Student: The target is a bacterial DUF2200 domain-containing protein, and the binder is a 63-residue minibinder.

Target sequence: MATTKKVTRAAQAKTQAQASSARTAKTPAQADEKKRQRIFGYSFSSVYPLYLQKVEKKGRTREELDEVIAWLTGYRGRELAQVLEDRRDLETFFAQAPRMNPKMSLIQGVVCGVRVEELTDPLMQKIRYLDKLVDELAQGKAMEKILRA

Starting design: QKSFSESAEKYYEILVKLSPEAAEKLKKNGYSDDQIIELVKKMAEENTFMEMFEILDKYLKSQ

Folding the sequences together gives this model.
Amino acid sequence: MATTKKVTRAAQAKTQAQASSARTAKTPAQADEKKRQRIFGYSFSSVYPLYLQKVEKKGRTREELDEVIAWLTGYRGRELAQVLEDRRDLETFFAQAPRMNPKMSLIQGVVCGVRVEELTDPLMQKIRYLDKLVDELAQGKAMEKILRA
Amino acid sequence: QKSFSESAEKYYEILVKLSPEAAEKLKKNGYSDDQIIELVKKMAEENTFMEMFEILDKYLKSQ
């Protein structure tokens, strides 16, 4: 195993490149940025099947999922079909959304240990908004409560 | 066409795209492609996209 060499004393003493090759998240800002770029670069067409699996397992429908997406982003009909085919990443998906719903600011609560209204990165916040709404759909919440009025 | 096969294959593809390093570690630890697909399906049923991303990130840090 090569894994033990990356953290062994020999790696510490022998290679000046150990600092660069053993780069763990030495600065929180650098680690956060690398993580955000991985998330932002993920395609919406790959996220959608995950969401669909989750909501259908809980007895919700594709139509309800599509309505949530449309409510938040304006993607529906042909525009939704297009983004499911063209593999645009999440950054592009949200940047080119037909109309982000201004009522998205009414979305509050915790997703994955993070309170969505406290996020400062606008793109990360939009991703978390979508994640939160899909979670509510999977939890059985009524559509009228999910789609904030 | 490949309706049910499409469902299974898309979960494996999703894992590879989401965390290719996690996919490699799972295979090194003896999981077959079918076992990995079932794991991703189960994670997707219980978690959101961001939660799955965080689970895989923590898995890699523990390796």
């Amino acid at each position: 195993m090569a894994t033990t060499k990356k953290v062994t004393r020999a790696a510490q003493a022998k290679t000046q490149a150990q600092a660069s090759s053993a780069r763990t998240a030495k600065t929180p800002a650098q680690a956060d940025e690398k993580k955000r770029q991985r998330i932002f670069g993920y395609s919406f067409s790959s996220v959608y099947p995950l969401y669909l699996q989750k909501v259908e397992k809980k007895g919700r429908t594709r139509e309800e999922l599509d309505e949530v997406i449309a409510w938040l982003t304006g993607y529906r009909g042909r525009e939704l079909a297009q983004v499911l085919e063209d593999r645009r990443d999440l950054e592009t998906f949200f940047a080119q959304a037909p109309r982000m719903n201004p009522k998205m600011s009414l979305i509050q609560g915790v997703v994955c240990g993070v309170r969505v209204e406290e996020l400062t990165d606008p793109l990360m916040q939009k991703i978390r908004y979508l994640d939160k709404l899909v979670d509510e759909l999977a939890q059985g919440k009524a559509m009228e409560k999910i789609l904030r009025a | 066409q490949k309706s049910f096969s499409e469902s299974a294959e898309k979960y494996y593809e999703i894992l590879v795209k989401l965390s290719p390093e996690a996919a490699e570690k799972l295979k090194k630890n003896g999981y077959s492609d079918d076992q990995i697909i079932e794991l991703v399906k189960k994670m997707a049923e219980e978690n959101t996209f961001m939660e799955m991303f965080e689970i895989l990130d923590k898995y890699l840090k523990s390796q």

How does this design sit on the target?

Tutor: Binder helix 1 lies against target Tyr42, Pro49, Leu50 and Gln53, and helix 3 reaches Leu50, Gln53 and Lys57. On helix 4, binder Phe49 and Met50 meet a largely hydrophobic patch and hydrogen-bond through their backbones to target Asp131, while binder Glu54 and Asp57 form salt bridges at target Lys35 and Arg38. Every structure and outcome here is a computed view of the interface, with no laboratory measurement behind it.

Student: What happens with Met50→Glu in the binder?

Tutor: Met50 rests against target Ile39, Ile127, Arg128 and Asp131. The edit is a predicted loss, so the starting design remains the current lead. The variant cannot be placed reliably on the target. In this version of the binder, trading hydrophobic contact for a negative charge near Asp131 may cost too much.

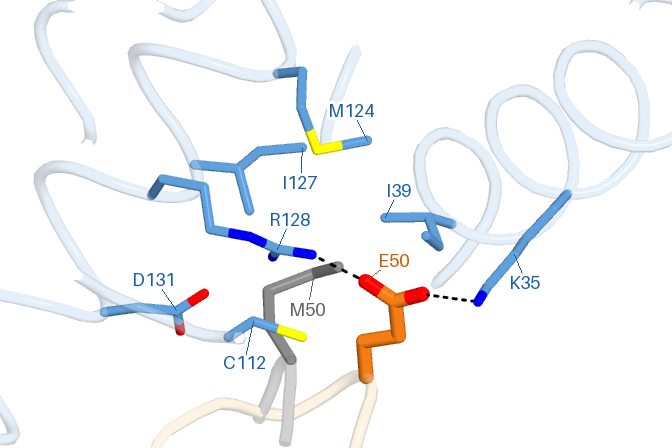
Met50→Glu near target Ile39, Ile127, Arg128 and Asp131, with the old side chain gray, the new one orange and target residues blue. Here and below, any dashes link polar atoms that lie close in one sampled model; the discussion ignores those that don't recur across predictions.

Student: And Lys17→Ser, on helix 1?

Tutor: Lys17 leans on target Tyr42, with its positive charge near target Arg87. This gives a predicted gain and becomes the current lead. Serine only grazes Tyr42 and Ser46, while binder Asn47 adds a backbone hydrogen bond to target Lys54. Relief of the repulsion from Arg87 is a plausible reason.

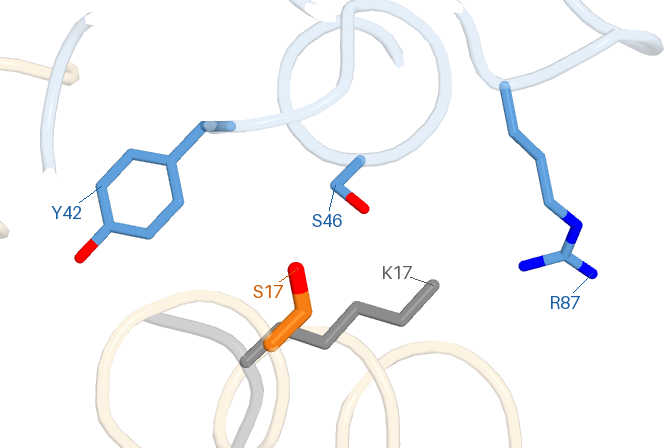
Lys17→Ser beside target Tyr42, Ser46 and Arg87.

Student: How does Glu45→Ile/Glu46→Ile/Phe49→Tyr fare?

Tutor: On helix 3, Glu45 hydrogen-bonds to target Gln53 and touches Lys57, and Glu46 skims target Lys54. Phe49 sits among target Tyr42, Val47, Tyr51 and Leu90. The predicted loss is large, and no dependable arrangement emerges. Losing a hydrogen bond or burying a hydroxyl could hurt, but the edits cannot be separated.

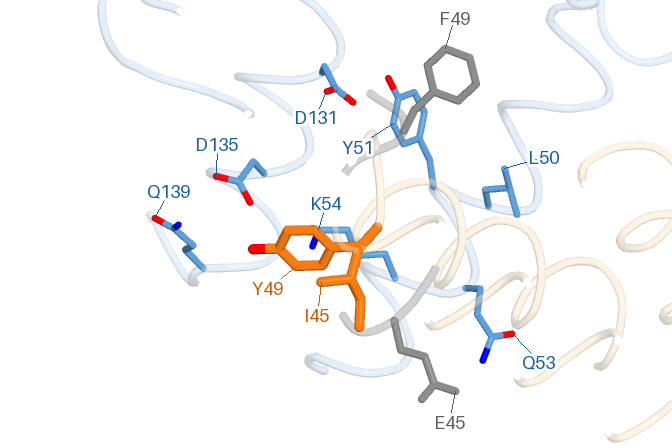
Phe49→Tyr and Glu45→Ile, laid onto the earlier design's pose, near target Leu50, Tyr51, Gln53 and Asp131.

Student: What about Glu45→Asp/Met50→Phe/Met52→Phe?

Tutor: Glu45 holds target Gln53, Met50 fills the space by target Ile39, Cys112 and Arg128, and Met52, also on helix 4, covers target Leu50. Together the edits bring a large predicted loss, with the binder's position left uncertain. Aspartate may be too short, or rigid rings may fit poorly where flexible methionines lay.

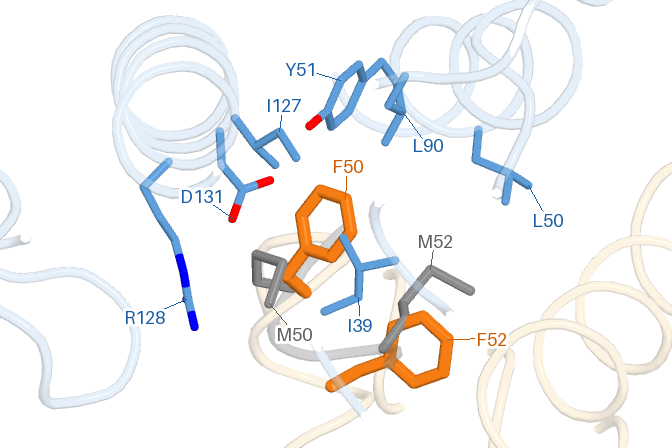
Met50→Phe and Met52→Phe among target Ile39, Leu50, Ile127 and Arg128.

Student: The next trial is Ala44→Ser/Glu45→Leu/Asp57→His.

Tutor: Ala44, on helix 3, tucks against target Leu50 and Gln53, Glu45 bonds to that same glutamine, and Asp57 pairs with target Lys35. Again the result is a large predicted loss without a trustworthy placement. This trial and the previous two all replace Glu45, which suggests it matters, but each carries other edits that could be responsible.

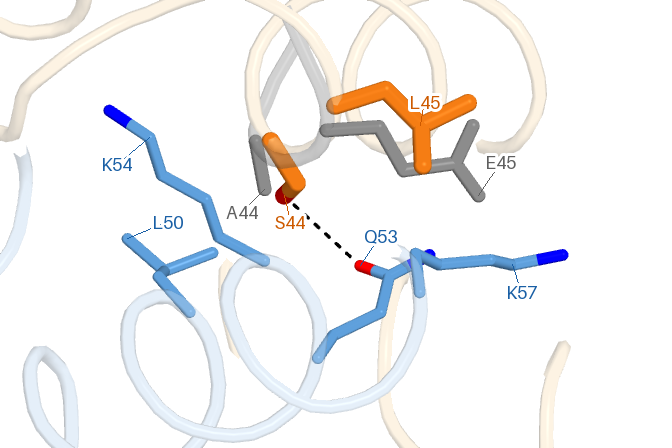
Glu45→Leu and Ala44→Ser facing target Leu50, Gln53, Lys54 and Lys57.

Student: What does Glu51→Gln do?

Tutor: Glu51, on helix 4, touches target Cys112. Neutralizing it comes out as a predicted loss. Glutamine keeps that contact, but backbone hydrogen bonds disappear between binder Leu18 and target Tyr42, and between binder Asn47 and target Lys54. The local contacts do not explain the result.

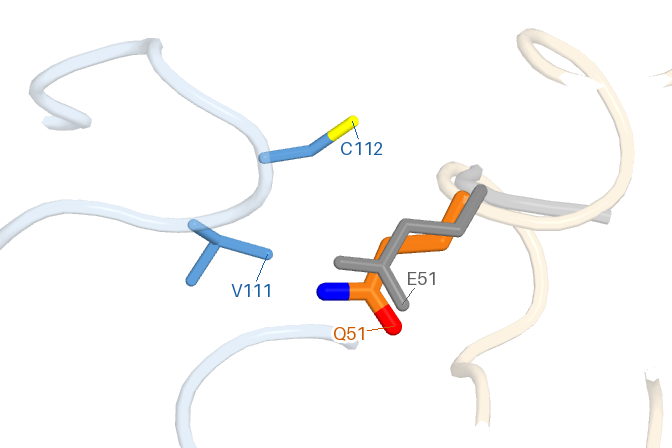
Glu51→Gln next to target Val111 and Cys112.

Student: And Leu18→Tyr?

Tutor: Leu18, on helix 1, lies against target Tyr42 and makes a backbone hydrogen bond to it. The prediction is a loss. Tyrosine keeps both interactions and adds a backbone hydrogen bond to target Arg38, but binder Ile14, Ala44 and Met50 lose touch with target Pro49, Gln53 and Cys112, respectively. Accommodating the ring may loosen the packing elsewhere.

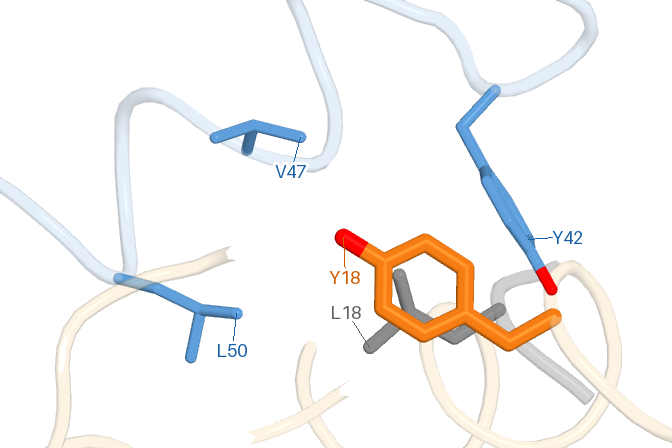
Leu18→Tyr by target Tyr42, Val47 and Leu50.

Student: How about Glu51→Lys/Phe53→Met/Glu54→Gln, all on helix 4?

Tutor: Glu51 and Glu54 touch target Cys112, and Glu54 also pairs with target Lys35. Phe53 spreads over target Lys35, Arg38, Ile39 and Tyr42. This set yields a predicted loss. The binder shifts: Lys51 still meets Cys112, Met53 keeps only Ile39 and Tyr42, and Gln54 has no lasting partner. A more positive helix may suit this basic surface less well, though no single edit can be blamed.

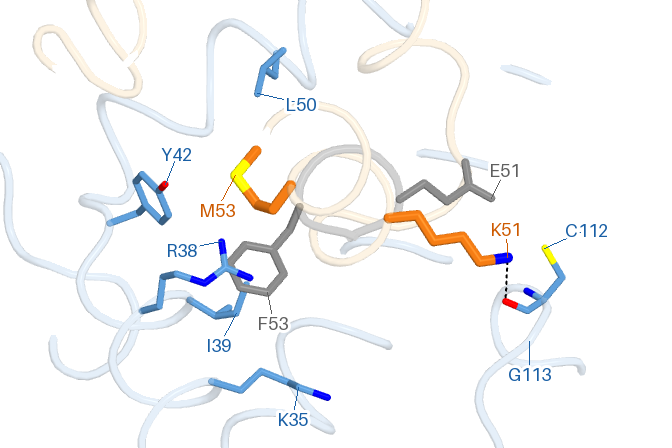
Phe53→Met and Glu51→Lys with target Lys35, Arg38, Ile39, Tyr42 and Cys112.

Student: What comes of Thr48→Phe?

Tutor: Thr48, in the loop before helix 4, touches target Val111 and Asp135 and hydrogen-bonds to Asp131. Replacing it is a predicted loss. The ring additionally reaches target Lys54 and Cys112, but cannot make the hydrogen bond, and helix 1 gives up contacts as the binder moves. The extra bulk probably disturbs the overall seating.

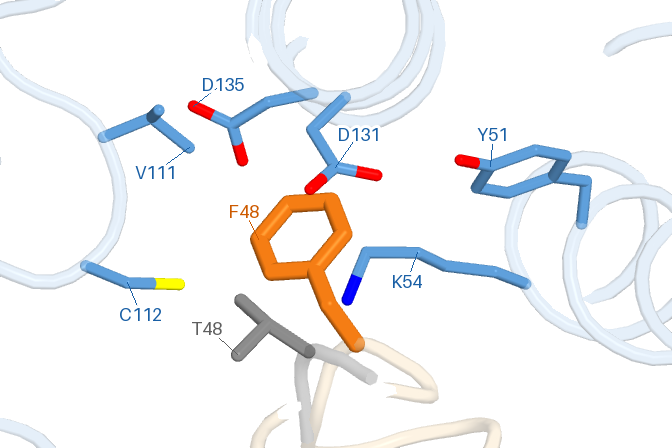
Thr48→Phe, with the old binder laid onto the new pose, near target Lys54, Val111, Asp131 and Asp135.

Student: And Phe49→Leu?

Tutor: The ring occupies the pocket of target Tyr42, Val47, Tyr51 and Leu90. A predicted loss follows, so the current lead still carries only Lys17→Ser. Leucine keeps Val47, Tyr51 and the backbone bond to target Asp131, but misses Tyr42 and Leu90. It seems too small to span the pocket.

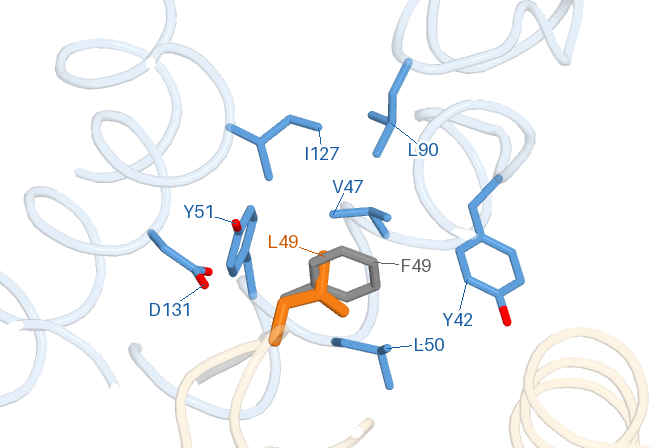
Phe49→Leu among target Tyr42, Val47, Tyr51 and Leu90.

Student: What about Phe53→Val?

Tutor: Phe53 covers target Lys35, Arg38, Ile39 and Tyr42. Here the predicted gain is large, and the variant becomes the current lead. Valine merely brushes the last three of those. Binder Ser17 now hydrogen-bonds to target Ser46, and binder Phe49 trades target Leu90 for Leu50. Removing the ring may let the rest of the binder settle better, so a side chain that touches a lot is not necessarily helping.

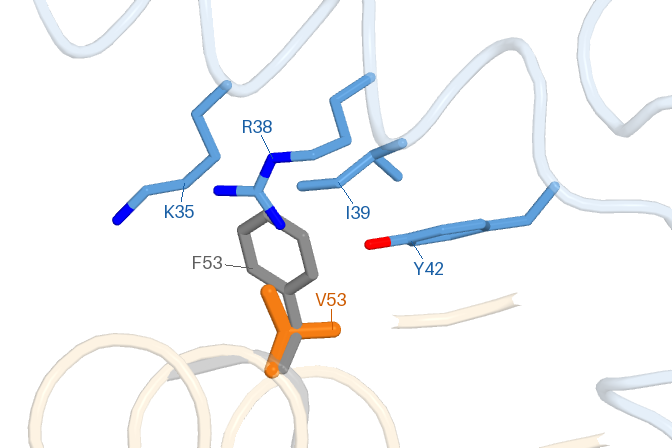
Phe53→Val opposite target Lys35, Arg38, Ile39 and Tyr42.

Student: How does Tyr11→Met compare with that?

Tutor: Tyr11, on helix 1, contacts target Leu50 and hydrogen-bonds to Gln53. The prediction is essentially unchanged, and the edit is not kept. Methionine lies against target Pro49 and Gln53 without the hydrogen bond, which suggests that bond is dispensable.

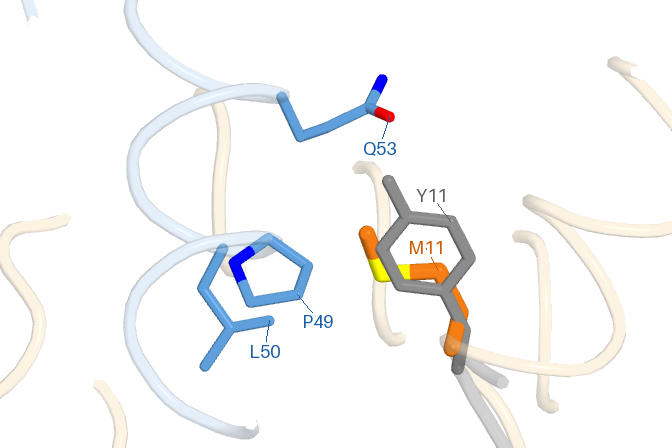
Tyr11→Met alongside target Pro49, Leu50 and Gln53.

Student: What happens when Glu51→Gln is tried on the current lead?

Tutor: Glu51 still touches target Cys112. This time the result is about level, and the current lead stands. Glutamine retains the contact, while binder Met50 swaps target Cys112 for Ile127. Since the same edit was a predicted loss earlier, its effect appears to depend on the surrounding design.

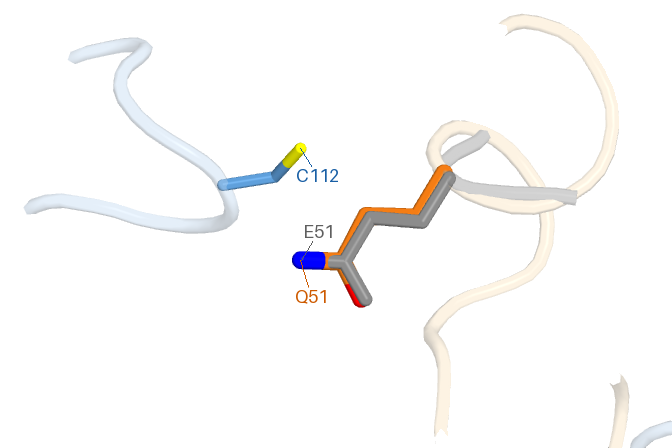
Glu51→Gln beside target Cys112.

Student: And Tyr11→Met/Ile14→Ser/Met50→Glu?

Tutor: Tyr11 meets target Leu50 and Gln53, and Ile14, a turn along helix 1, meets target Ser46, Pro49 and Leu50. Met50 touches target Ile39, Cys112, Met124, Arg128 and Asp131. The combination delivers a predicted gain, and all three edits enter the current lead.

Met11 lies across Pro49, Leu50 and Gln53, and Ser14 hydrogen-bonds to the backbone of Ser46. Glu50 keeps Ile39 and forms a salt bridge with Arg128, although it sits near the like-charged Asp131 and binder Thr48 loses its bond to that aspartate. Binder Phe49 gains target Ile39, Leu90 and Ile127.

Student: But Met50→Glu alone was a predicted loss.

Tutor: That was in the starting design. Smaller side chains at binder positions 14, 17 and 53 may now permit a seating in which glutamate reaches Arg128. No trial isolates its contribution here, so the credit belongs to the set.

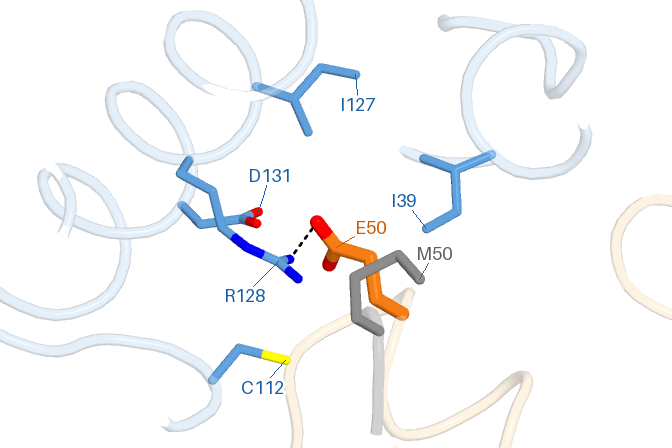
Met50→Glu, with the old binder laid onto the new pose, near target Ile39, Arg128 and Asp131.

Student: What does Phe49→Arg do?

Tutor: Phe49 is now surrounded by target Ile39, Tyr42, Val47, Tyr51, Leu90 and Ile127. Arginine causes a large predicted loss, and the binder finds no convincing position. Burying a charge among those hydrophobic side chains is the likely problem.

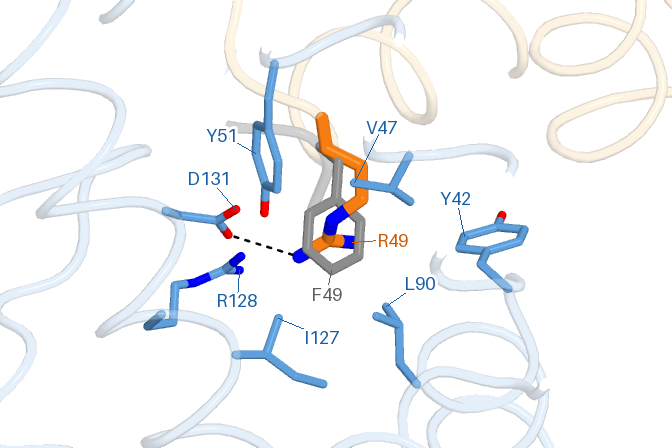
Phe49→Arg amid target Tyr42, Val47, Tyr51, Leu90 and Ile127.

Student: And Phe49→Ile?

Tutor: The ring being replaced fills that same pocket, and the outcome is a predicted loss. Isoleucine reaches only target Val47, Leu50 and Tyr51, and the binder shifts. A short, branched side chain apparently cannot reach as far as the ring.

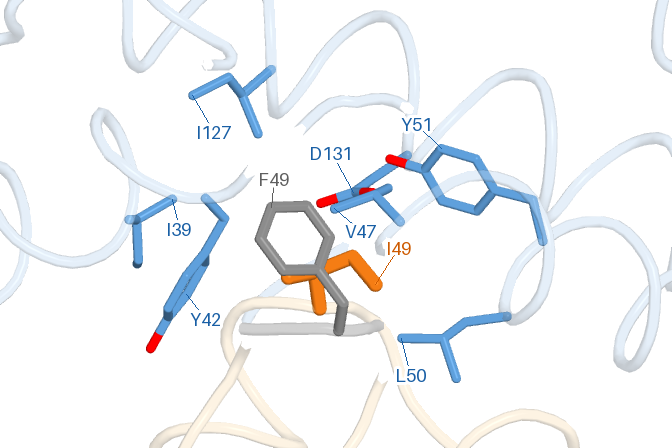
Phe49→Ile with target Ile39, Tyr42, Val47, Leu50 and Tyr51.

Student: How does Val53→Asp fare?

Tutor: In the current lead, Val53 rests on target Tyr42. Neither a gain nor a loss is predicted, so valine stays. Aspartate forms a salt bridge with target Arg38, touches Ile39 and hydrogen-bonds to Tyr42, but the binder moves and its Leu18 loses the backbone bond to Tyr42. These changes may cancel out.

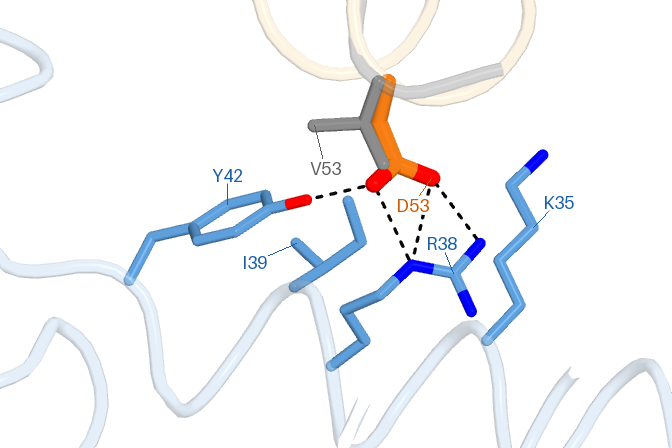
Val53→Asp, with the old binder laid onto the new pose, by target Arg38, Ile39 and Tyr42.

Student: What about Phe49→Met?

Tutor: Phe49 spans the pocket from target Tyr42 and Tyr51 to Leu90 and Ile127. Methionine registers a predicted loss and is not kept. It holds only target Ile39 and Val47, with the binder displaced. A flexible chain seems a poor substitute for the broad, flat ring.

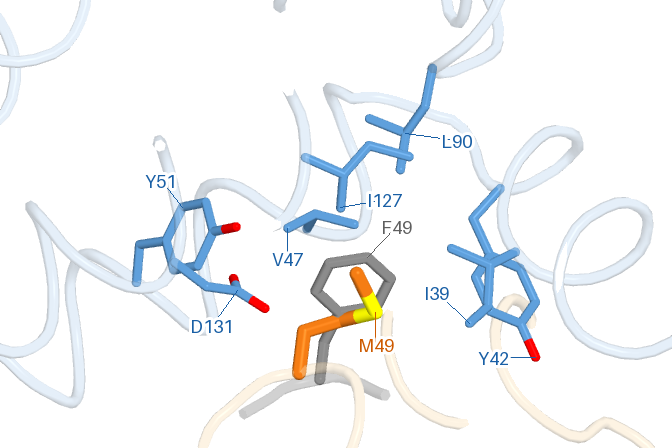
Phe49→Met among target Ile39, Tyr42, Val47, Tyr51, Leu90 and Ile127.

Student: Which design is best overall?

Tutor: The one carrying Tyr11→Met/Ile14→Ser/Lys17→Ser/Met50→Glu/Phe53→Val. It shows a large predicted gain over the start, and its interface is modelled with confidence.

Final design: QKSFSESAEKMYESLVSLSPEAAEKLKKNGYSDDQIIELVKKMAEENTFEEMVEILDKYLKSQ

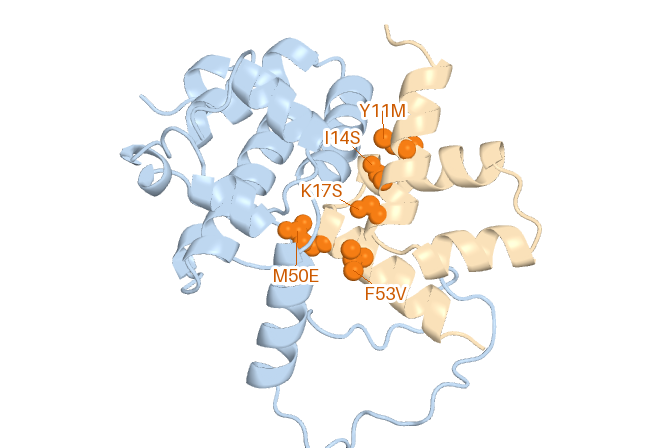
The whole final complex, with the target pale blue, the binder pale orange and side chains that differ from the start as orange spheres.

Student: So what does this target want from a binder?

Tutor: The predictions favor phenylalanine at binder position 49, filling the hydrophobic pocket. Leucine, isoleucine and methionine all fall short there, and arginine does far worse. On helix 1 they favor small polar residues facing target Ser46: Ser17, and Ser14 as part of a combination. Position 11 accepts tyrosine or methionine. Position 53 does better with valine than phenylalanine, and aspartate does about as well as valine. Glu50 can pair with target Arg128, but is favored only alongside other edits.

The best design also keeps binder Ala44 and Met52 against target Leu50, Glu45 bonded to target Gln53, and Asp57 paired with target Arg38, though none of these is edited alone. The predictions argue against aromatic rings in place of binder Leu18 or Thr48, and against a lysine at position 17, close to target Arg87.